# Side-chain substitutions in a minibinder directed at a sensory rhodopsin transducer

The target was a sensory rhodopsin transducer from Hoyosella, possibly a single domain of it, and the binder was an 89-residue miniprotein.

Target sequence: MTNSPIGHRRWAFTAGNIPARGSGPEPEFTSRDELCILNAGSADACAAVTVYFADRDPVGVYRIMVPAARVRHVRINDLIEPEAVPLTVPYAMVVTCGAPIVVQVRRLDTRQSALALTVDSGMPG

Starting binder sequence: SGYFEGRNQVLRKEGDGWVVKVRIERDVFRRSIPRPEDVLAFVSEVVEEFARENPEDPEYAAGVARSRRASAREIIRAALEAERRAAAQ

Predicted complex (target, then binder):
């Protein structure tokens, strides 16, 4: 317990929603949801993401490799295998990993000139 | 090996060739191509069509084109480097 790396093996995020086309230059001003993962452990970790919807079956698994002692920020916009996560559709994510990880999701919404940024710490399982 | 990803793009080995997918907004475009170098030609076709379909915002379309071509070049470099490493072994 006290010797385990920080984090959890399962995380849920229930407020996903990639905003539509925003304003400003790509890629800096692309509206986005980002999955931000810390692997504070000593071995490489593979996070598995499953996306849930209100009105159809879940989609997954999307695999994200995070090297030992590293952080990765992955735009949900860039997850297109097995299929792209739709824009402007509410979704949830479950993120699982064989080792403890720390996960947050952030959203940048560029549809207005006064940009909106949010961060969601999720629910560890 | 045989799987490369970038911004709004993936390149995957399939048989003797490759499959490339490119996303613009809600649409995903895909093509089977014989070589990784062909990613840029395909991406260029996609972004040029997008520009024709979006004449009302040419600066946005130009930004998409620059972003997708840059990602294509990164993916091509990664795929060719992986092939060179494999051939050297």
């Amino acid at each position: 317990m006290t010797n385990s790396p920080i984090g959890h093996r399962r995380w849920a995020f229930t407020a996903g929603n990639i905003p539509a086309r925003g304003s400003g230059p790509e890629p800096e001003f692309t509206s986005r949801d980002e999955l931000c993962i810390l692997n504070a452990g000593s071995a490489d970790a593979c996070a598995a993401v499953t996306v849930y919807f209100a009105d159809r079956d879940p989609v997954g698994v999307y695999r994200i490799m995070v090297p030992a002692a590293r952080v990765r920020h992955v735009r949900i916009n860039d997850l297109i295998e097995p299929e792209a996560v739709p824009l402007t559709v509410p979704y949830a994510m479950v993120v699982t990993c064989g080792a403890p990880i720390v996960v947050q999701v952030r959203r940048l919404d560029t549809r207005q000139s006064a940009l909106a940024l949010t961060v969601d710490s999720g629910m560890p399982g | 090996s045989g799987y490369f990803e970038g911004r709004n793009q993936v390149l995957r080995k399939e048989g003797d060739g490759w499959v490339v997918k490119v996303r613009i907004e809600r649409d995903v475009f895909r093509r089977s191509i014989p070589r990784p170098e062909d990613v840029l030609a395909f991406v260029s076709e996609v972004v040029e069509e997008f520009a024709r379909e979006n004449p009302e915002d040419p600066e946005y379309a130009a930004g998409v084109a620059r972003s997708r071509r840059a990602s294509a070049r990164e993916i091509i470099r990664a795929a060719l480097e992986a092939e060179r490493r494999a051939a050297a072994q």

The site on the target ran from a strand bearing Arg72 and Arg75, through a short helix containing Asp78, into a loop extending to Thr88, with Arg21, Glu26 and Pro27 alongside. All structures were predicted and all effects came from comparing their computed interface scores, so nothing was measured. Each mutant was judged against the template, meaning the best design up to that point.

## 1. Mutant N8K/V64A

Changing asparagine 8 to lysine and valine 64 to alanine made the modelled interaction far weaker. In the starting binder, loop residue Asn8 had hydrogen-bonded to target Asp78, and Val64 in the second helix had rested against target Glu26. The mutant could not be placed reliably on the target. Repulsion between the lysine and target Arg75 was one possible cause, but lost packing at position 64 was another.

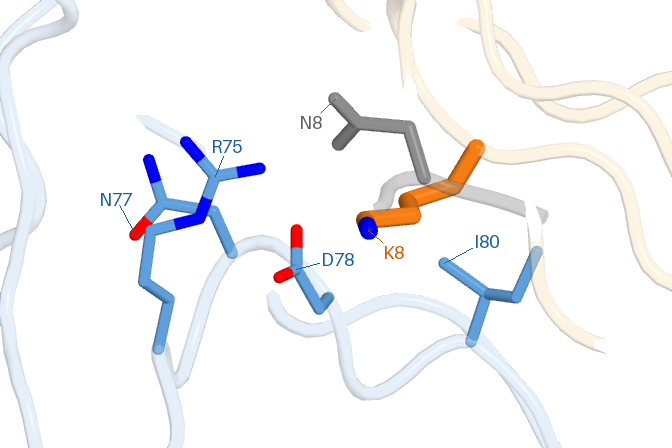
Asparagine 8 to lysine near target Arg75, Asn77, Asp78 and Ile80, with the old side chain gray, the new one orange and target residues blue. Each close-up shows one of several predicted models, with close polar atoms joined by dashes; the text goes by what most predictions agree on, which may be fewer bonds.

## 2. Mutant E5L/R26N

With glutamate 5 changed to leucine and arginine 26 to asparagine, predicted affinity rose sharply. On the first strand, Leu5 gave up a salt bridge to target Arg72 and lay against target Asp78. The binder's loop residue Arg26 had contacted the target's Leu87 and Thr88, whereas Asn26 fitted against its Pro86 and Leu87 and hydrogen-bonded to the Leu87 backbone. Target Arg21 also switched its salt bridge from binder Glu25 to Asp57. Close fit may have counted for more than long, exposed charges. Both substitutions entered the template.

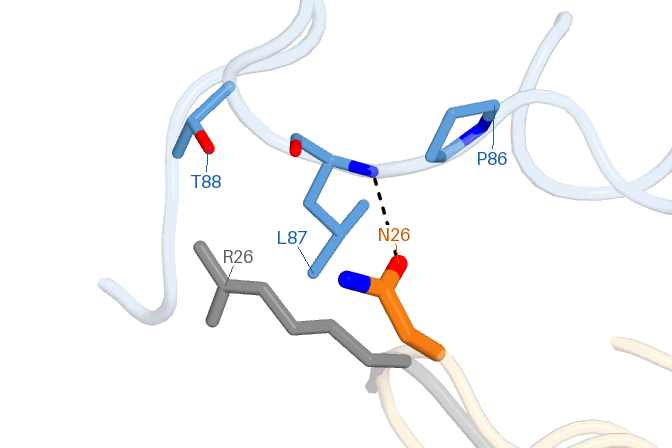
Arginine 26 to asparagine beside target Pro86, Leu87 and Thr88.

## 3. Mutant N8D/Q9M

The mutant combining asparagine 8 to aspartate with glutamine 9 to methionine was superior by the score. Asp8 kept the backbone hydrogen bond to target Asp78 and added a salt bridge to target Arg75, which plausibly outweighed having two carboxylates close together. Met9, on the second strand, only grazed target Ile80, as the glutamine had. Elsewhere, binder Val28 came to rest on that isoleucine. Both substitutions were carried forward.

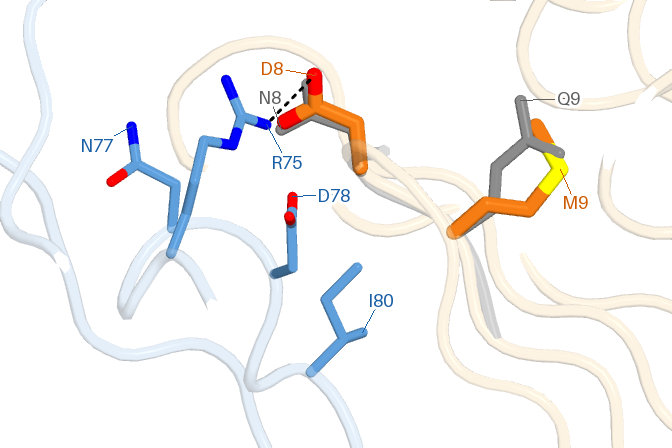
Asparagine 8 to aspartate and glutamine 9 to methionine, with target Arg75, Asn77, Asp78 and Ile80.

## 4. Mutant V10I/S71N

Valine 10 to isoleucine, together with serine 71 to asparagine, was expected to enhance affinity. Their own contacts did not show why: Ile10 merely brushed target Glu81, against which the valine had packed, and position 71 in the second helix had no stable partner before or after. The effect may have been indirect, since binder Lys21 regained packing on target Glu81 and binder Glu25 its salt bridge to target Arg21. This mutant became the template.

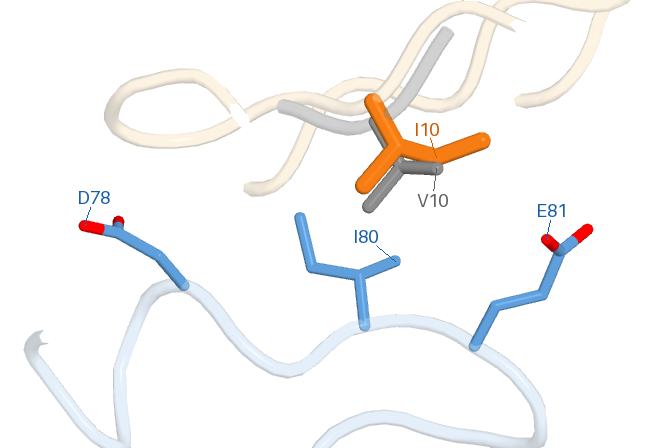
Valine 10 to isoleucine near target Asp78, Ile80 and Glu81.

## 5. Mutant Y3L/D8T

Predicted affinity fell when tyrosine 3 was changed to leucine and aspartate 8 to threonine. Thr8 leaned on target Asp78 but formed neither the backbone hydrogen bond to it nor the salt bridge to target Arg75. Leu3 lost the tyrosine's faint contact with target Glu81, and Leu5 slipped off the target's Val74 and Asp78. The missing polar bonds seemed the likelier cause, and the template was retained.

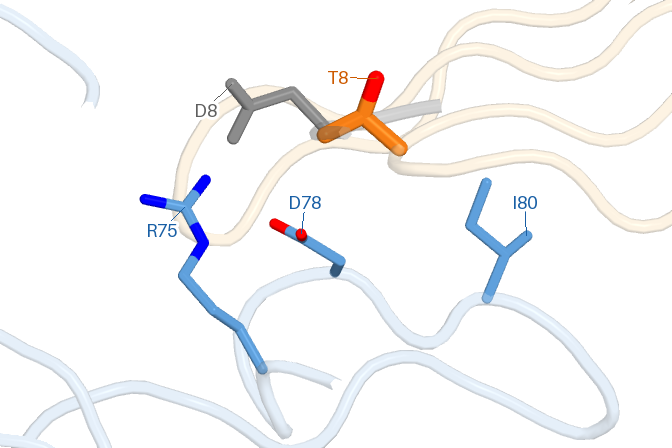
Aspartate 8 to threonine with target Arg75, Asp78 and Ile80.

## 6. Mutant G63R/S67R

Substitution of glycine 63 to arginine and serine 67 to arginine gave a design predicted to bind worse. Both helical positions had previously just reached the target. Arg63 now packed against target Glu26, while Arg67 formed a salt bridge with it and a hydrogen bond with target Thr30. However, Arg67 also approached target Arg75. That repulsion, or the cost of ordering two flexible side chains, may have outweighed the new contacts.

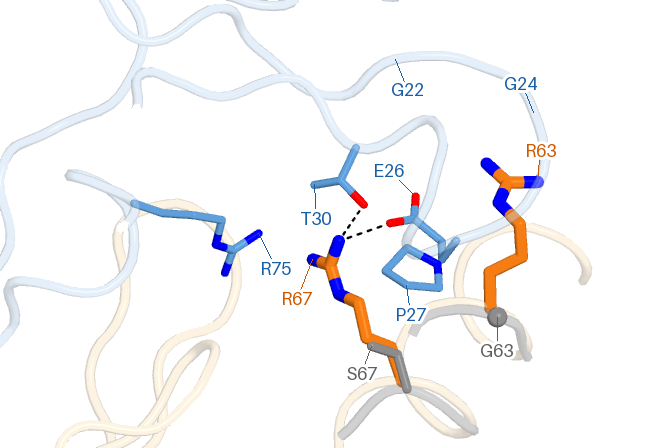
Glycine 63 to arginine and serine 67 to arginine near target Glu26, Pro27, Thr30 and Arg75.

## 7. Mutant M9Q/A70E

Returning methionine 9 to glutamine while changing alanine 70 to glutamate proved inferior by the score. Either side chain at position 9 only skimmed target Ile80, and helical position 70 made no lasting contact with the target. Binder Glu25 lost its salt bridge to target Arg21, but the substituted residues' contacts offered no explanation.

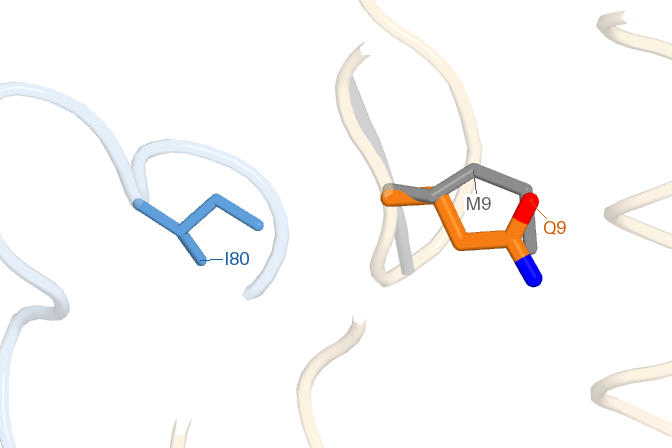
Methionine 9 to glutamine beside target Ile80.

## 8. Mutant R7D/R23M

Arginine 7 to aspartate, paired with arginine 23 to methionine, was expected to reduce affinity greatly. No dependable binding arrangement emerged. From the third strand, Arg23 had hydrogen-bonded to the backbone of the target's Asn77 and Val85, which a methionine side chain could not do. Any relief from removing loop residue Arg7's positive charge near target Arg75 did not rescue the pair.

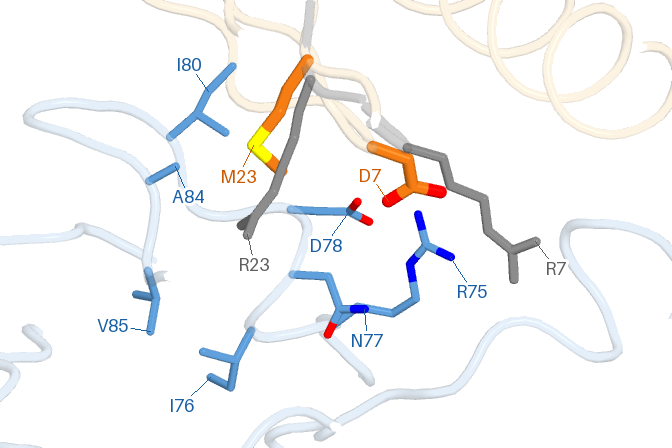
Arginine 7 to aspartate and arginine 23 to methionine, with target Arg75, Asn77, Ile80, Ala84 and Val85.

## 9. Mutant D8P/D57E

The modelled interaction became much weaker with aspartate 8 changed to proline and aspartate 57 to glutamate. Proline, lacking both a charge and a backbone NH, packed on target Asp78 without the former hydrogen bond or the salt bridge to target Arg75. Glu57 kept its charge yet no longer paired with target Arg21, suggesting that side-chain length mattered in this loop.

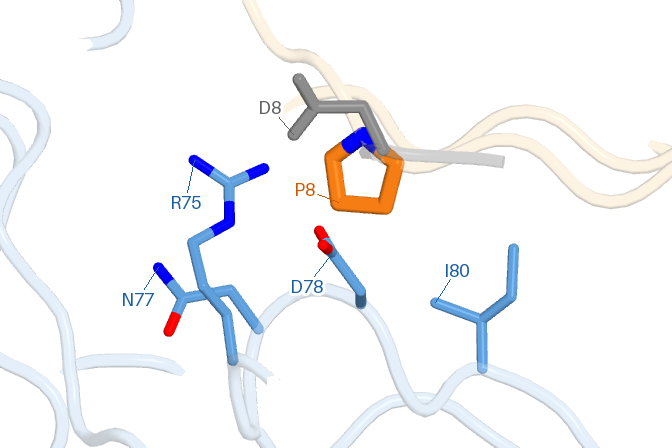
Aspartate 8 to proline with target Arg75, Asn77, Asp78 and Ile80.

## 10. Mutant M9Q/E25R

A mutant carrying methionine 9 to glutamine and glutamate 25 to arginine was predicted to bind worse. The charge reversal in the loop removed the salt bridge to target Arg21 and left Arg25 in marginal contact with target Leu87. Binder Lys21 and Val28 also came away from target Ile80. Gln9 changed little locally, but it had appeared in mutant 7 too, so the reversal could not be held solely responsible.

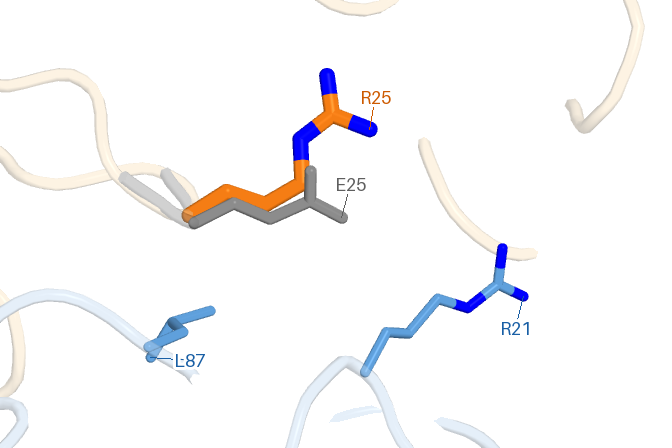
Glutamate 25 to arginine with target Arg21 and Leu87.

## 11. Mutant R7G/D8P

Changing arginine 7 to glycine and aspartate 8 to proline lowered predicted affinity. Gly7 removed the like charge beside target Arg75 but scarcely reached the target. Pro8 again lost the aspartate's polar bonds, and Leu5 again left the target's Val74 and Asp78. The decline was smaller than in mutant 9, perhaps because Asp57 remained or because glycine helped the loop accommodate proline.

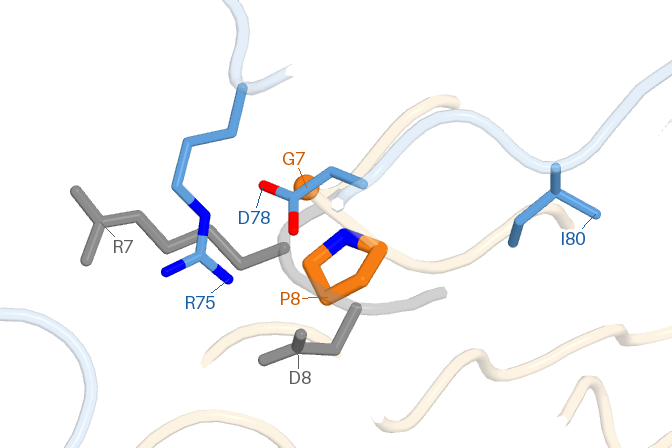
Arginine 7 to glycine and aspartate 8 to proline near target Arg75, Asp78 and Ile80.

## 12. Mutant R12H/V28Q

Arginine 12 to histidine with valine 28 to glutamine was markedly inferior by the score. On the second strand, the shorter and largely neutral His12 lost the salt bridge and packing to target Glu81. On the fourth, Gln28 abandoned the valine's nonpolar contact with target Ile80 and hydrogen-bonded to the backbone of target Ala84. This new bond apparently could not offset the losses.

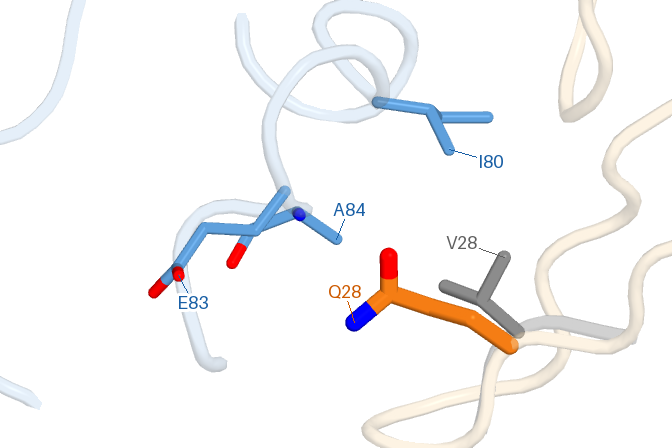
Valine 28 to glutamine with target Ile80, Glu83 and Ala84.

## 13. Mutant R7F/N26F

Predicted affinity dropped steeply on changing arginine 7 to phenylalanine and asparagine 26 to phenylalanine. Phe7 packed against target Arg75, seemingly a reasonable exchange for a like charge. Phe26, however, retained only packing on target Leu87, losing the backbone hydrogen bond and the contact with target Pro86. Binder Asp57 also parted from target Arg21. A large ring may have fitted this stretch of backbone poorly.

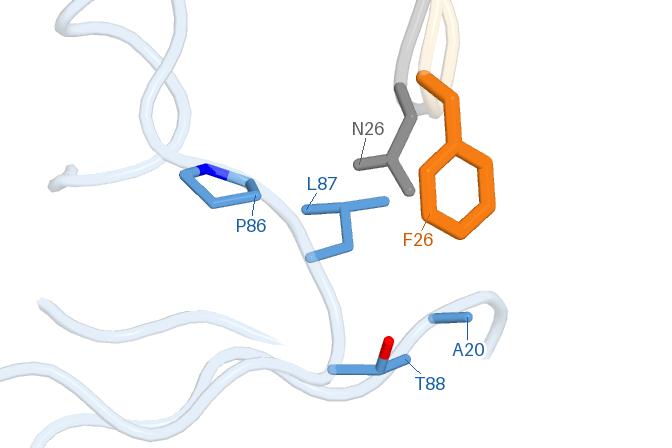
Asparagine 26 to phenylalanine near target Pro86, Leu87 and Thr88.

## 14. Mutant R23M/N26F

Combining arginine 23 to methionine with asparagine 26 to phenylalanine weakened the modelled interaction severely. Met23 still lay on target Ile80, while Phe26 hardly reached target Leu87. Their hydrogen bonds to the backbone of the target's Asn77, Val85 and Leu87 were all gone. Each substitution had already featured in a large decline, consistent with a need for polar groups here, although neither was tested alone.

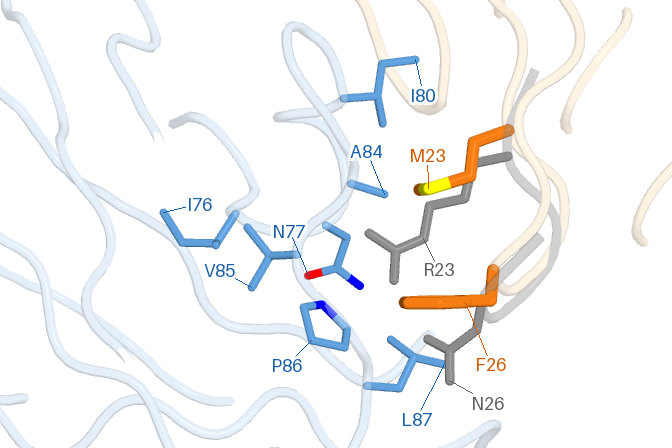
Arginine 23 to methionine and asparagine 26 to phenylalanine, with target Asn77, Ile80, Val85, Pro86 and Leu87.

## 15. Mutant L5E/G6V

Reverting leucine 5 to glutamate alongside glycine 6 to valine was expected to reduce affinity. Glu5 recovered its salt bridge to target Arg72 but surrendered the leucine's packing on the target's Val74, Asp78 and Leu79. Val6, like the glycine, only glanced off target Asp78. As in mutant 2, nonpolar packing appeared preferable at position 5, though valine may also have strained the adjoining loop.

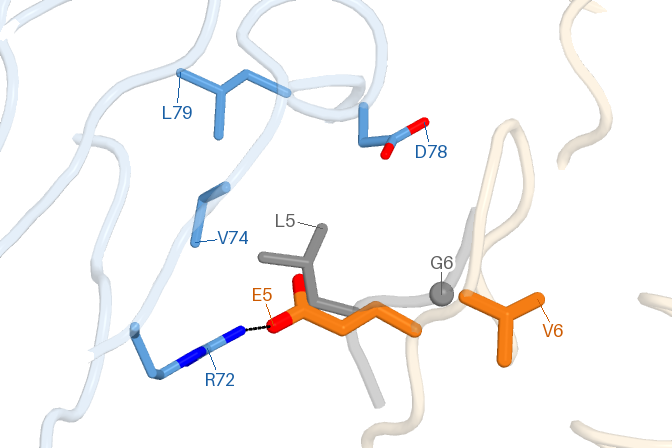
Leucine 5 to glutamate and glycine 6 to valine, with target Arg72, Val74, Asp78 and Leu79.

## 16. Mutant D8E/Y60H

With aspartate 8 changed to glutamate and tyrosine 60 to histidine, the design was predicted to bind worse. Glu8 reproduced the aspartate's interactions with the target's Arg75 and Asp78. In the second helix, His60 hydrogen-bonded to target Arg21 but lost the tyrosine's contact with target Glu26, and binder Glu25 lost its salt bridge. The smaller ring was the more evident suspect, although a cost from the longer acid remained possible.

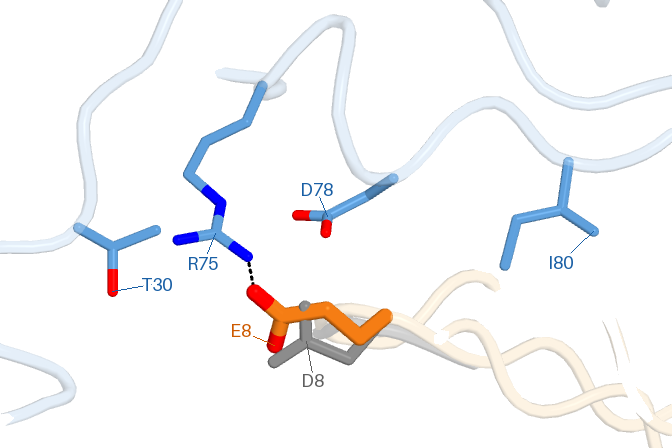
Aspartate 8 to glutamate with target Thr30, Arg75, Asp78 and Ile80.

## 17. Mutant R7S/R12E

Arginine 7 to serine and arginine 12 to glutamate together caused a large fall in predicted affinity. Ser7 made only fleeting contact with the target's Arg75 and Asp78. Glu12 replaced the salt bridge to target Glu81 with a like-charge encounter, and binder Lys21 no longer packed on that residue. Together with mutant 12, this suggested that position 12 needed a positive charge.

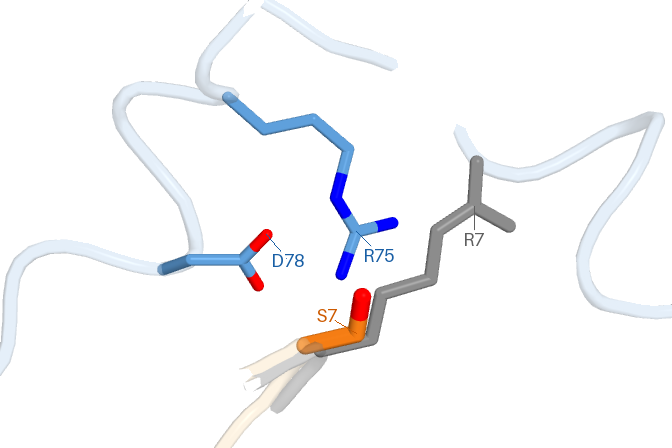
Arginine 7 to serine near target Arg75 and Asp78.

## The resulting design and the preferences of the site

Mutant 4 remained the best design. It carried Leu5, Asp8, Met9, Ile10, Asn26 and Asn71, had a confidently modelled interface, and was far superior to the starting binder by the score.

Final binder sequence: SGYFLGRDMILRKEGDGWVVKVRIENDVFRRSIPRPEDVLAFVSEVVEEFARENPEDPEYAAGVARSRRANAREIIRAALEAERRAAAQ

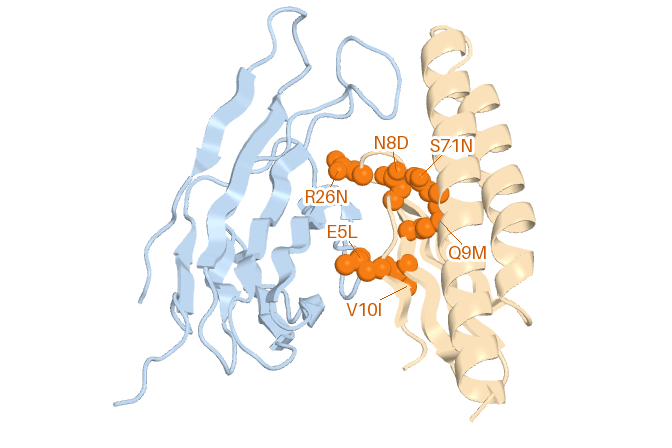
The final complex, with the target pale blue, the binder pale orange and side chains that differ from the start as orange spheres.

Because substitutions came in pairs, individual preferences remained inferences. The predictions favored binder charges matched to the target: Asp8 opposite Arg75, Arg12 and Lys21 opposite Glu81, and Glu25 and Asp57 opposite Arg21. They also favored side chains able to hydrogen-bond to the target backbone, with Arg23 reaching Asn77 and Val85, and Asn26 reaching Leu87. Packing came from binder Leu5 on the target's Val74, Asp78 and Leu79, from Val28 on its Ile80, and from Tyr60 on its Arg21 and Glu26.

The predictions disfavored lysine, threonine or proline at binder position 8, nonpolar residues at 23 and 26, loss or reversal of charge at 12 and 25, and paired arginines at 63 and 67. No mutant replacing Arg7 improved on its template, despite that residue's like-charged neighbour, but each carried a second suspect substitution. Overall, the modelled site favored well-placed charges, backbone hydrogen bonds and close packing over simply adding contacts.